# Editing a minibinder against a rosid RING-type E3 ubiquitin transferase

How does a small helical protein cover a surface that is partly greasy and partly charged? The site on this rosid RING-type E3 ubiquitin transferase mixes isoleucine, leucine, cysteine and tryptophan with acidic and basic side chains. Burying nonpolar groups is generally favorable, but stripping water from a charge is costly unless a partner replaces it.

Target sequence: MANATPPGSSLGLDPNAINNLPIILHTKGEETECCICLGVFEDEEMVKVLPQCNHIYHSQCVDKWLGSQSSCPLCRACLNPFTSPLL

Starting binder: MSNSSSISRRSRRAFERFMKMMRALKKFIKENGREIPDEMDEKSIDIFVEIYRKVFPEEADEDYLKTYKEKIRRNSPVTADLVQIVKAEQ

This is the structural model for those sequences.
């Protein structure tokens, strides 16, 4: 049993935090695929940006991920505004 | 400038394909117990390729599957985390 964390149900971000993450139009550039779904980013597709690390994903793919996880898939930076990593 | 309806359809399509793969992975894990290891080794990558063949048979030619396999290798820490998420949902 972990000392500080309640079991199971609190691993992801709440839906309002997820919905408030920044979304941009993808343009031709260096990032070419979403590492979650392994699909390419299409030109002018809306992508979600995780603010600490600026990694990008398809909006719905990362929304699903963030429902279960509070960290960036690529670099593991924590995004939960109420967790201690920001301290 | 694209309209937001057309952009939404492209993003929705990518998500639908992702969810198909995640559901198929969940079924595979239920049917085969714990045959996918926690780390993404070559056997685990081959399992994902087999699942892809079943889910998207029209896209499963050898050149495309080679590209898919390379994508899994390049993204293997993320793919391993997806496996853990699916195992935890059991």
């Amino acid at each position: 049993m972990a000392n500080a964390t309640p079991p199971g149900s609190s691993l992801g971000l709440d839906p309002n935090a997820i919905n408030n993450l920044p979304i941009i139009l993808h343009t031709k550039g260096e990032e070419t695929e979403c590492c979650i779904c392994l699909g390419v980013f299409e030109d002018e597709e809306m992508v979600k940006v995780l603010p600490q690390c600026n990694h990008i994903y398809h909006s719905q793919c990362v929304d699903k991920w963030l429902g279960s996880q509070s960290s960036c898939p690529l670099c593991r930076a924590c995004l939960n505004p109420f967790t201690s990593p920001l301290l | 400038m694209s309209n937001s309806s057309s952009i939404s359809r492209r993003s929705r399509r990518a998500f639908e394909r992702f969810m198909k793969m995640m559901r198929a992975l969940k079924k595979f894990i239920k049917e085969n117990g714990r045959e996918i290891p926690d780390e993404m080794d070559e056997k685990s990558i081959d399992i994902f390729v087999e699942i892809y063949r079943k889910v998207f048979p029209e896209e499963a030619d050898e050149d495309y599957l080679k590209t898919y396999k390379e994508k899994i290798r390049r993204n293997s820490p993320v793919t391993a985390d997806l496996v853990q998420i699916v195992k935890a949902e059991q």

All structures and outcomes here come from model predictions, and none from experiment. Each design edits the reference, meaning the best binder so far, initially the starting sequence.

## Design 1: p.Asn75His

Binder Asn75, in helix 3, hydrogen-bonds to target Glu33 and rests against Cys35 and Leu38. The edit is predicted to be neutral. Histidine keeps all three partners, probably because it too can donate a hydrogen bond. The reference stands.

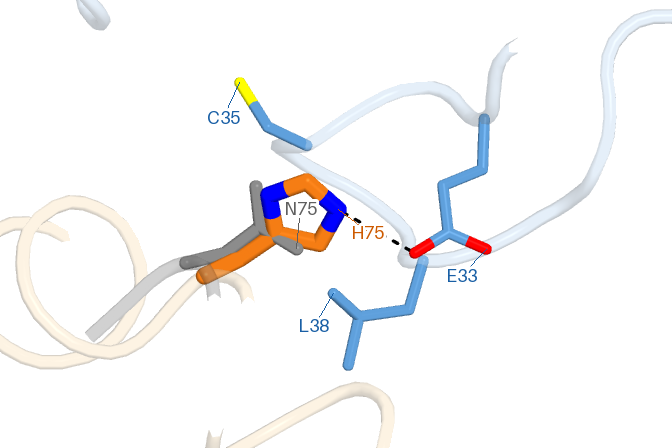
p.Asn75His beside target Glu33, Cys35 and Leu38, with the old side chain gray, the new one orange and target residues blue. Here and below, any dashes link polar atoms that lie close in one sampled model; only those that persist from model to model count as bonds in the text.

## Design 2: p.Ala14Asp/p.Ile85Met

Binder Ala14, in helix 1, touches target His58, while Ile85, in helix 3, meets target Trp65 and Gln69. This pair is expected to enhance affinity, and both edits enter the reference.

Asp14 only grazes the target, and Met85 keeps isoleucine's partners. Binder Ser8 gains a hydrogen bond to target Glu45, while binder Asn75 loses its bond to target Glu33. Flexible methionine may fit the tryptophan better, but neither edit can be credited alone.

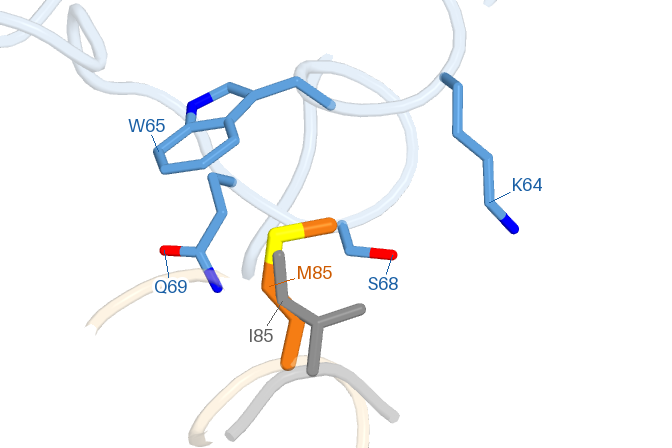
p.Ile85Met near target Lys64, Trp65, Ser68 and Gln69.

## Design 3: p.Arg10Lys

Binder Arg10, in helix 1, lies against target Glu42. Lysine is predicted to strengthen binding and is carried forward. It retains that contact and adds a hydrogen bond to the backbone of target Val40, which its compact charged tip may reach more easily.

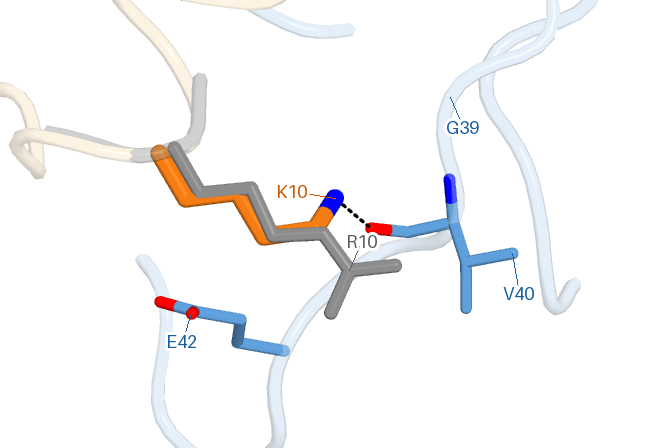
p.Arg10Lys with target Gly39, Val40 and Glu42.

## Design 4: p.Tyr68Leu/p.Lys71Arg

In binder helix 3, Tyr68 has no persistent partner, while Lys71 touches target Leu38 and hydrogen-bonds to its backbone. The design is predicted to bind far more weakly and is discarded. Leu68 brushes target Leu38, and Arg71 keeps lysine's contacts while adding a salt bridge to target Glu33. These apparent gains leave the loss unexplained.

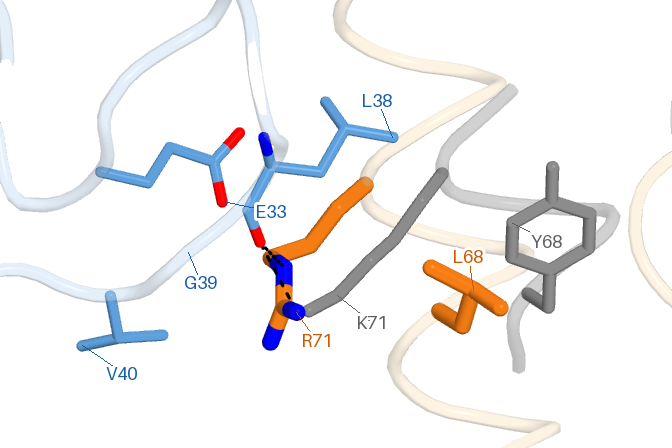
p.Tyr68Leu/p.Lys71Arg beside target Glu33, Leu38, Gly39 and Val40.

## Design 5: p.Asp14Glu/p.Met19Ile

In binder helix 1, Asp14 now rests on target His58, and Met19 on target Lys64. Reduced affinity is expected, so neither edit is kept. Glu14 contacts target Gly39 instead, while Ile19 keeps methionine's partner. The longer acid may fit poorly, though branching at position 19 could also matter.

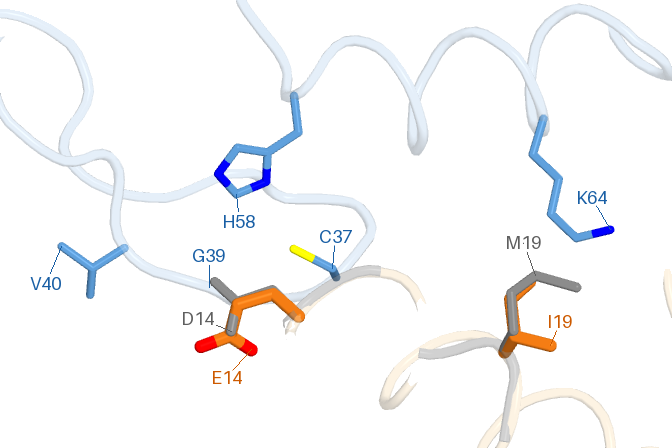
p.Asp14Glu/p.Met19Ile near target Gly39, His58 and Lys64.

## Design 6: p.Tyr68Leu

Binder Tyr68, without a lasting target contact, is now edited alone. The change is predicted to be deleterious and is dropped. Leucine only skims target Leu38, so the contacts offer little explanation; perhaps the ring supports the binder's own structure. The larger loss in design 4 suggests that Arg71 adds harm, at least alongside Leu68.

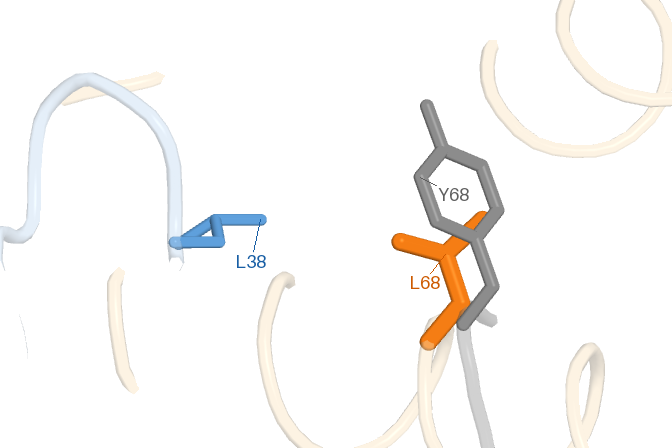
p.Tyr68Leu beside target Leu38.

## Design 7: p.Phe15Ile/p.Pro77Phe

Binder Phe15, in helix 1, covers target Gln60, Cys61 and Lys64, while Pro77, in helix 3, scarcely reaches target Arg76. Together the edits are predicted to weaken binding, and the reference stands.

Ile15 trades target Lys64 for His58, Phe77 makes only glancing contacts, and binder Lys10 loses its bond to target Val40. Removing the broad ring at position 15 may shift helix 1, although the two effects cannot be separated.

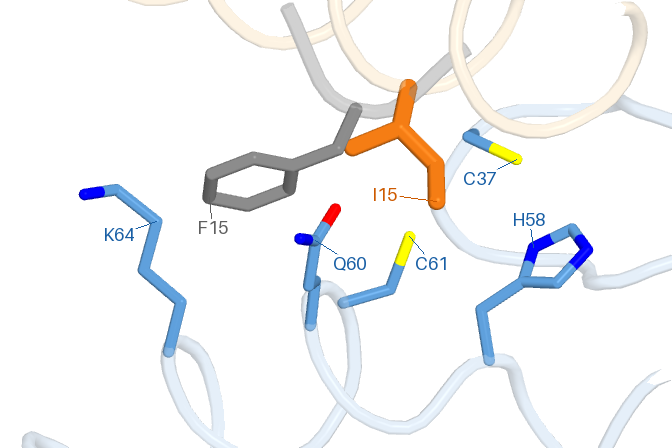
p.Phe15Ile among target His58, Gln60, Cys61 and Lys64.

## Design 8: p.Ser8Tyr

Binder Ser8, in the loop before helix 1, lightly touches target Glu42 and Glu45. Tyrosine is expected to reduce affinity sharply and is rejected. It finds no stable partner, binder Ile7 moves from target Gln60 to Glu45, and binder Asp14 approaches that same glutamate. The bulky ring may rearrange this region, bringing negative charges together.

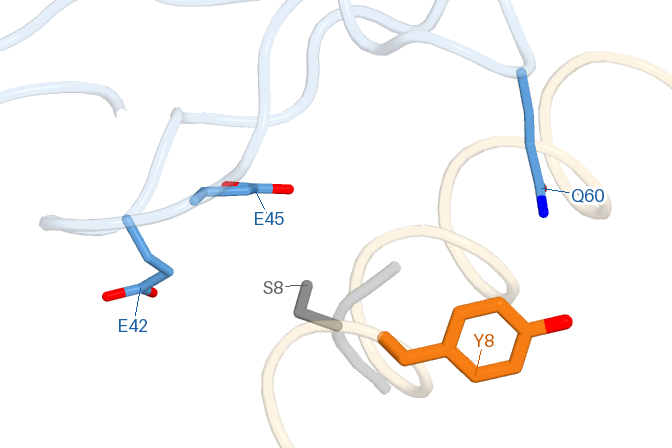
p.Ser8Tyr with target Glu42, Glu45 and Gln60.

## Design 9: p.Arg17Asn/p.Pro77Arg

Binder Arg17, in helix 1, makes no sustained target contact, and Pro77 just grazes target Arg76. This design is predicted to bind more tightly and becomes the reference.

Asn17 remains unengaged, but Arg77 hydrogen-bonds to the backbone of target Leu74 and lies along target Arg76. These contacts plausibly outweigh repulsion between the arginines. Binder Tyr68 also settles against target Leu38.

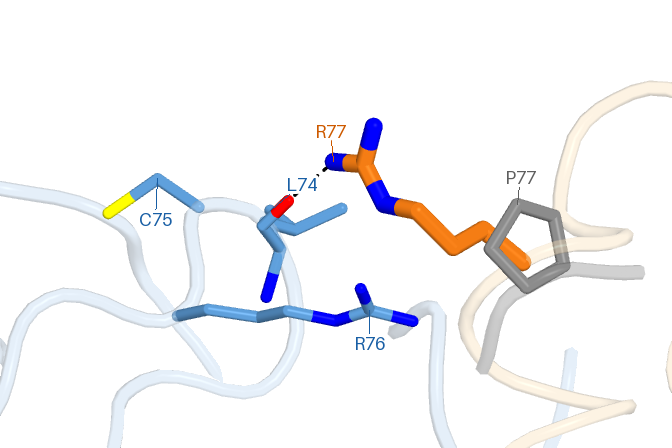
p.Pro77Arg beside target Leu74, Cys75 and Arg76.

## Design 10: p.Phe18Leu/p.Asn75His

Binder Phe18, in helix 1, sits on target Ile36 and Cys37, while Asn75 again bonds to target Glu33 and touches Cys35 and Leu38. Predicted binding is essentially unchanged, as is the reference. Both replacements keep these partners, and Leu18 adds target Cys61, suggesting that a smaller hydrophobic group suffices.

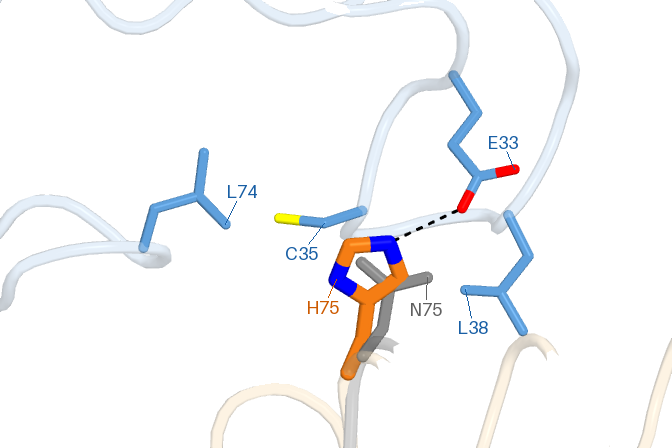
p.Asn75His with target Glu33, Cys35, Leu38 and Leu74.

## Design 11: p.Ser6Leu/p.Arg9Pro

Binder Ser6, in the opening loop, brushes target Met46, and Arg9, in helix 1, has no regular partner. The pair is predicted to be neutral and is not adopted. Leu6 makes fuller contact with target Met46, while Pro9 stays unengaged. A nonpolar contact from a possibly mobile loop may be worth little.

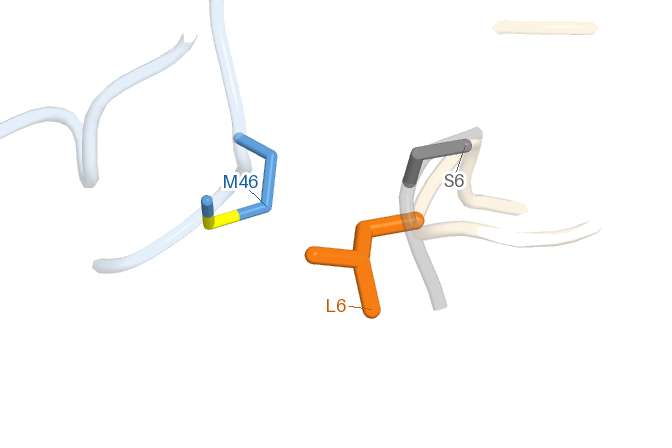
p.Ser6Leu beside target Met46.

## Design 12: p.Asn75His

Binder Asn75, contacting target Glu33, Cys35 and Leu38, is edited alone in the current reference. No appreciable change in affinity is expected, and asparagine stays. Histidine preserves the hydrogen bond and packing, apparently doing the same job.

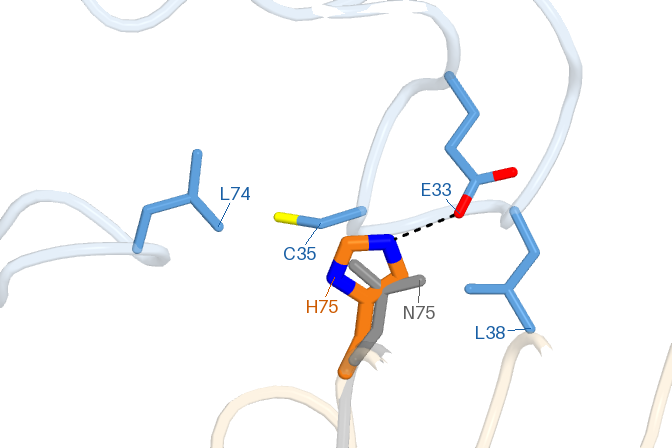
p.Asn75His near target Glu33, Cys35, Leu38 and Leu74.

## Design 13: p.Glu35Thr/p.Asn75His

Binder Glu35 is a loop residue without a consistent target contact, while Asn75 meets target Glu33, Cys35 and Leu38. The predicted effect is neutral, leaving the reference in place. Thr35 finds no partner and His75 keeps the existing ones. A new salt bridge from binder Lys71 to target Glu33 brings no evident benefit.

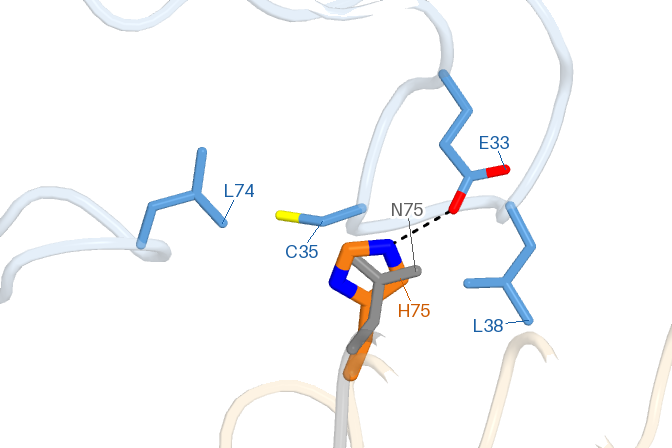
p.Asn75His among target Glu33, Cys35, Leu38 and Leu74.

## Design 14: p.Arg77Pro

Binder Arg77 bonds to the backbone of target Leu74 and leans on Arg76. Restoring proline is predicted to weaken binding, so arginine stays. Proline loses the hydrogen bond and hardly reaches target Arg76. Because binder Asn17 remains, this reversal points to Arg77 as a source of the gain in design 9.

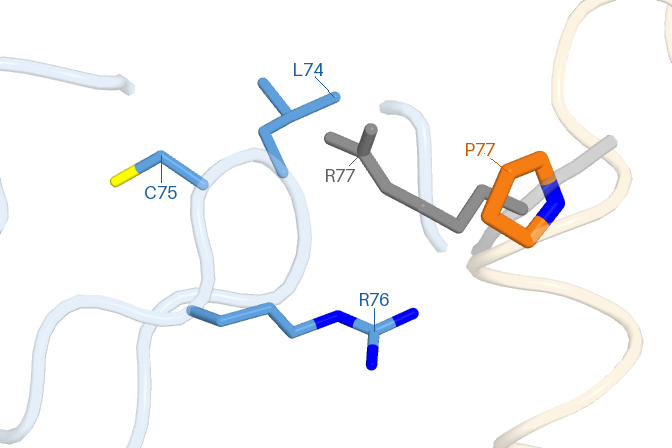
p.Arg77Pro with target Leu74, Cys75 and Arg76.

## Design 15: p.Phe18Leu/p.Glu35Thr

Binder Phe18 contacts target Ile36 and Cys37, whereas binder Glu35 has no fixed partner. The design is predicted to bind about as tightly as the reference and is set aside. Leu18 again adds target Cys61 and Thr35 stays unengaged, consistent with position 18 accepting either hydrophobic residue.

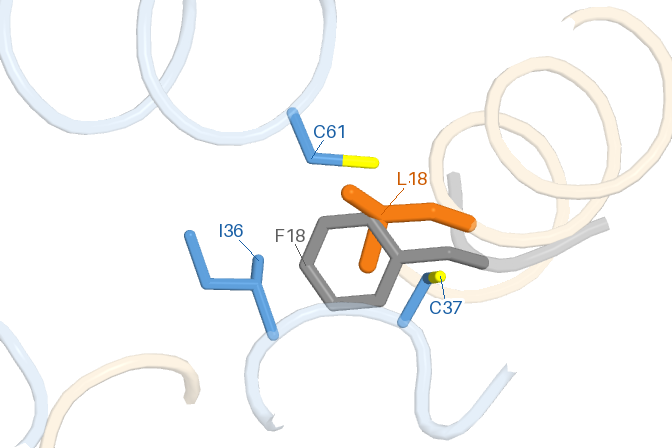
p.Phe18Leu beside target Ile36, Cys37 and Cys61.

## Design 16: p.Phe15Tyr/p.Arg74Val

Binder Phe15 touches target Gln60, Cys61 and Lys64, and Arg74, in helix 3, forms a salt bridge with target Glu33. The combination is predicted to be deleterious and is dropped. Tyr15 loses target Lys64, and short, uncharged Val74 loses the bridge. Either loss could be responsible, even though binder Lys71 now pairs with target Glu33.

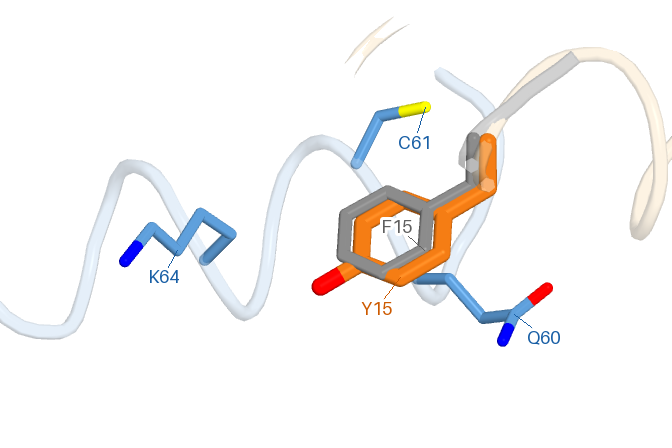
p.Phe15Tyr near target Gln60, Cys61 and Lys64.

## Design 17: p.Ile7Leu/p.Lys10Glu

Binder Ile7, in the opening loop, touches target Gln60, while Lys10 engages target Val40 and Glu42. These edits are expected to reduce affinity and are not kept. Leu7 retains its partner, but Glu10 loses the backbone hydrogen bond and puts negative charge beside target Glu42. Charge reversal is the likelier cause, though it is not tested alone.

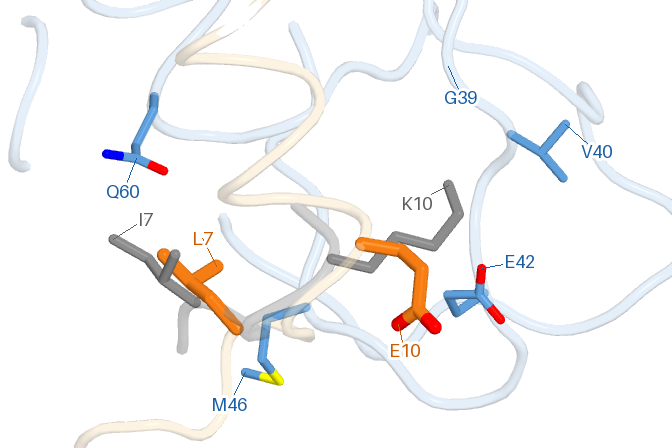
p.Ile7Leu/p.Lys10Glu with target Val40, Glu42, Met46 and Gln60.

## The resulting binder

Design 9 is the best overall, carrying p.Arg10Lys/p.Ala14Asp/p.Arg17Asn/p.Pro77Arg/p.Ile85Met. It is predicted to bind far more tightly than the starting binder, with a confidently modelled interface.

Final sequence: MSNSSSISRKSRRDFENFMKMMRALKKFIKENGREIPDEMDEKSIDIFVEIYRKVFPEEADEDYLKTYKEKIRRNSRVTADLVQMVKAEQ

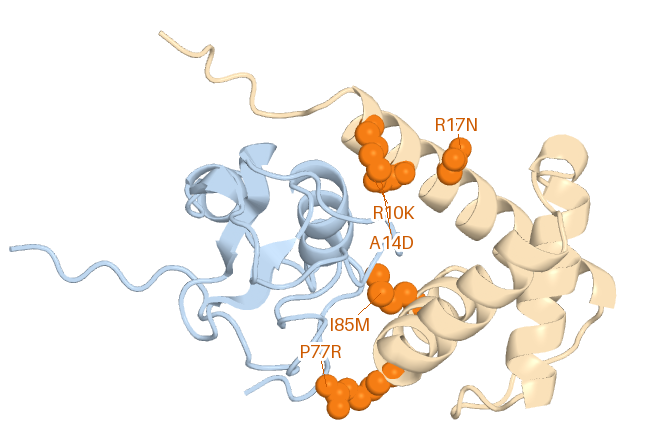
The whole final complex, with the target pale blue, the binder pale orange and side chains that differ from the start as orange spheres.

## What this target wants from a binder

The predictions favor nonpolar contacts from two binder helices. In helix 1, Phe15 covers target Gln60, Cys61 and Lys64, and either phenylalanine or leucine at position 18 covers target Ile36 and Cys37. In helix 3, Val78 meets target Cys35 and Pro73, while Leu82 and Met85 meet target Trp65. Met85 and Asp14 are supported only as a pair.

The clearest individual preferences are for basic side chains that hydrogen-bond to the target's backbone: Lys10 to target Val40, and Arg77 to target Leu74. Binder Lys71 similarly reaches target Leu38, while binder Arg74 and Asp81 form salt bridges with target Glu33 and Arg76, respectively. Binder position 75 accepts asparagine or histidine.

In the binder, the predictions disfavor tyrosine at 8, leucine at 68 and proline at 77. Paired edits also caution, less directly, against glutamate at 10 or 14, isoleucine at 19, arginine at 71, and replacing Phe15 or Arg74. An added contact, even a salt bridge, does not by itself ensure tighter predicted binding.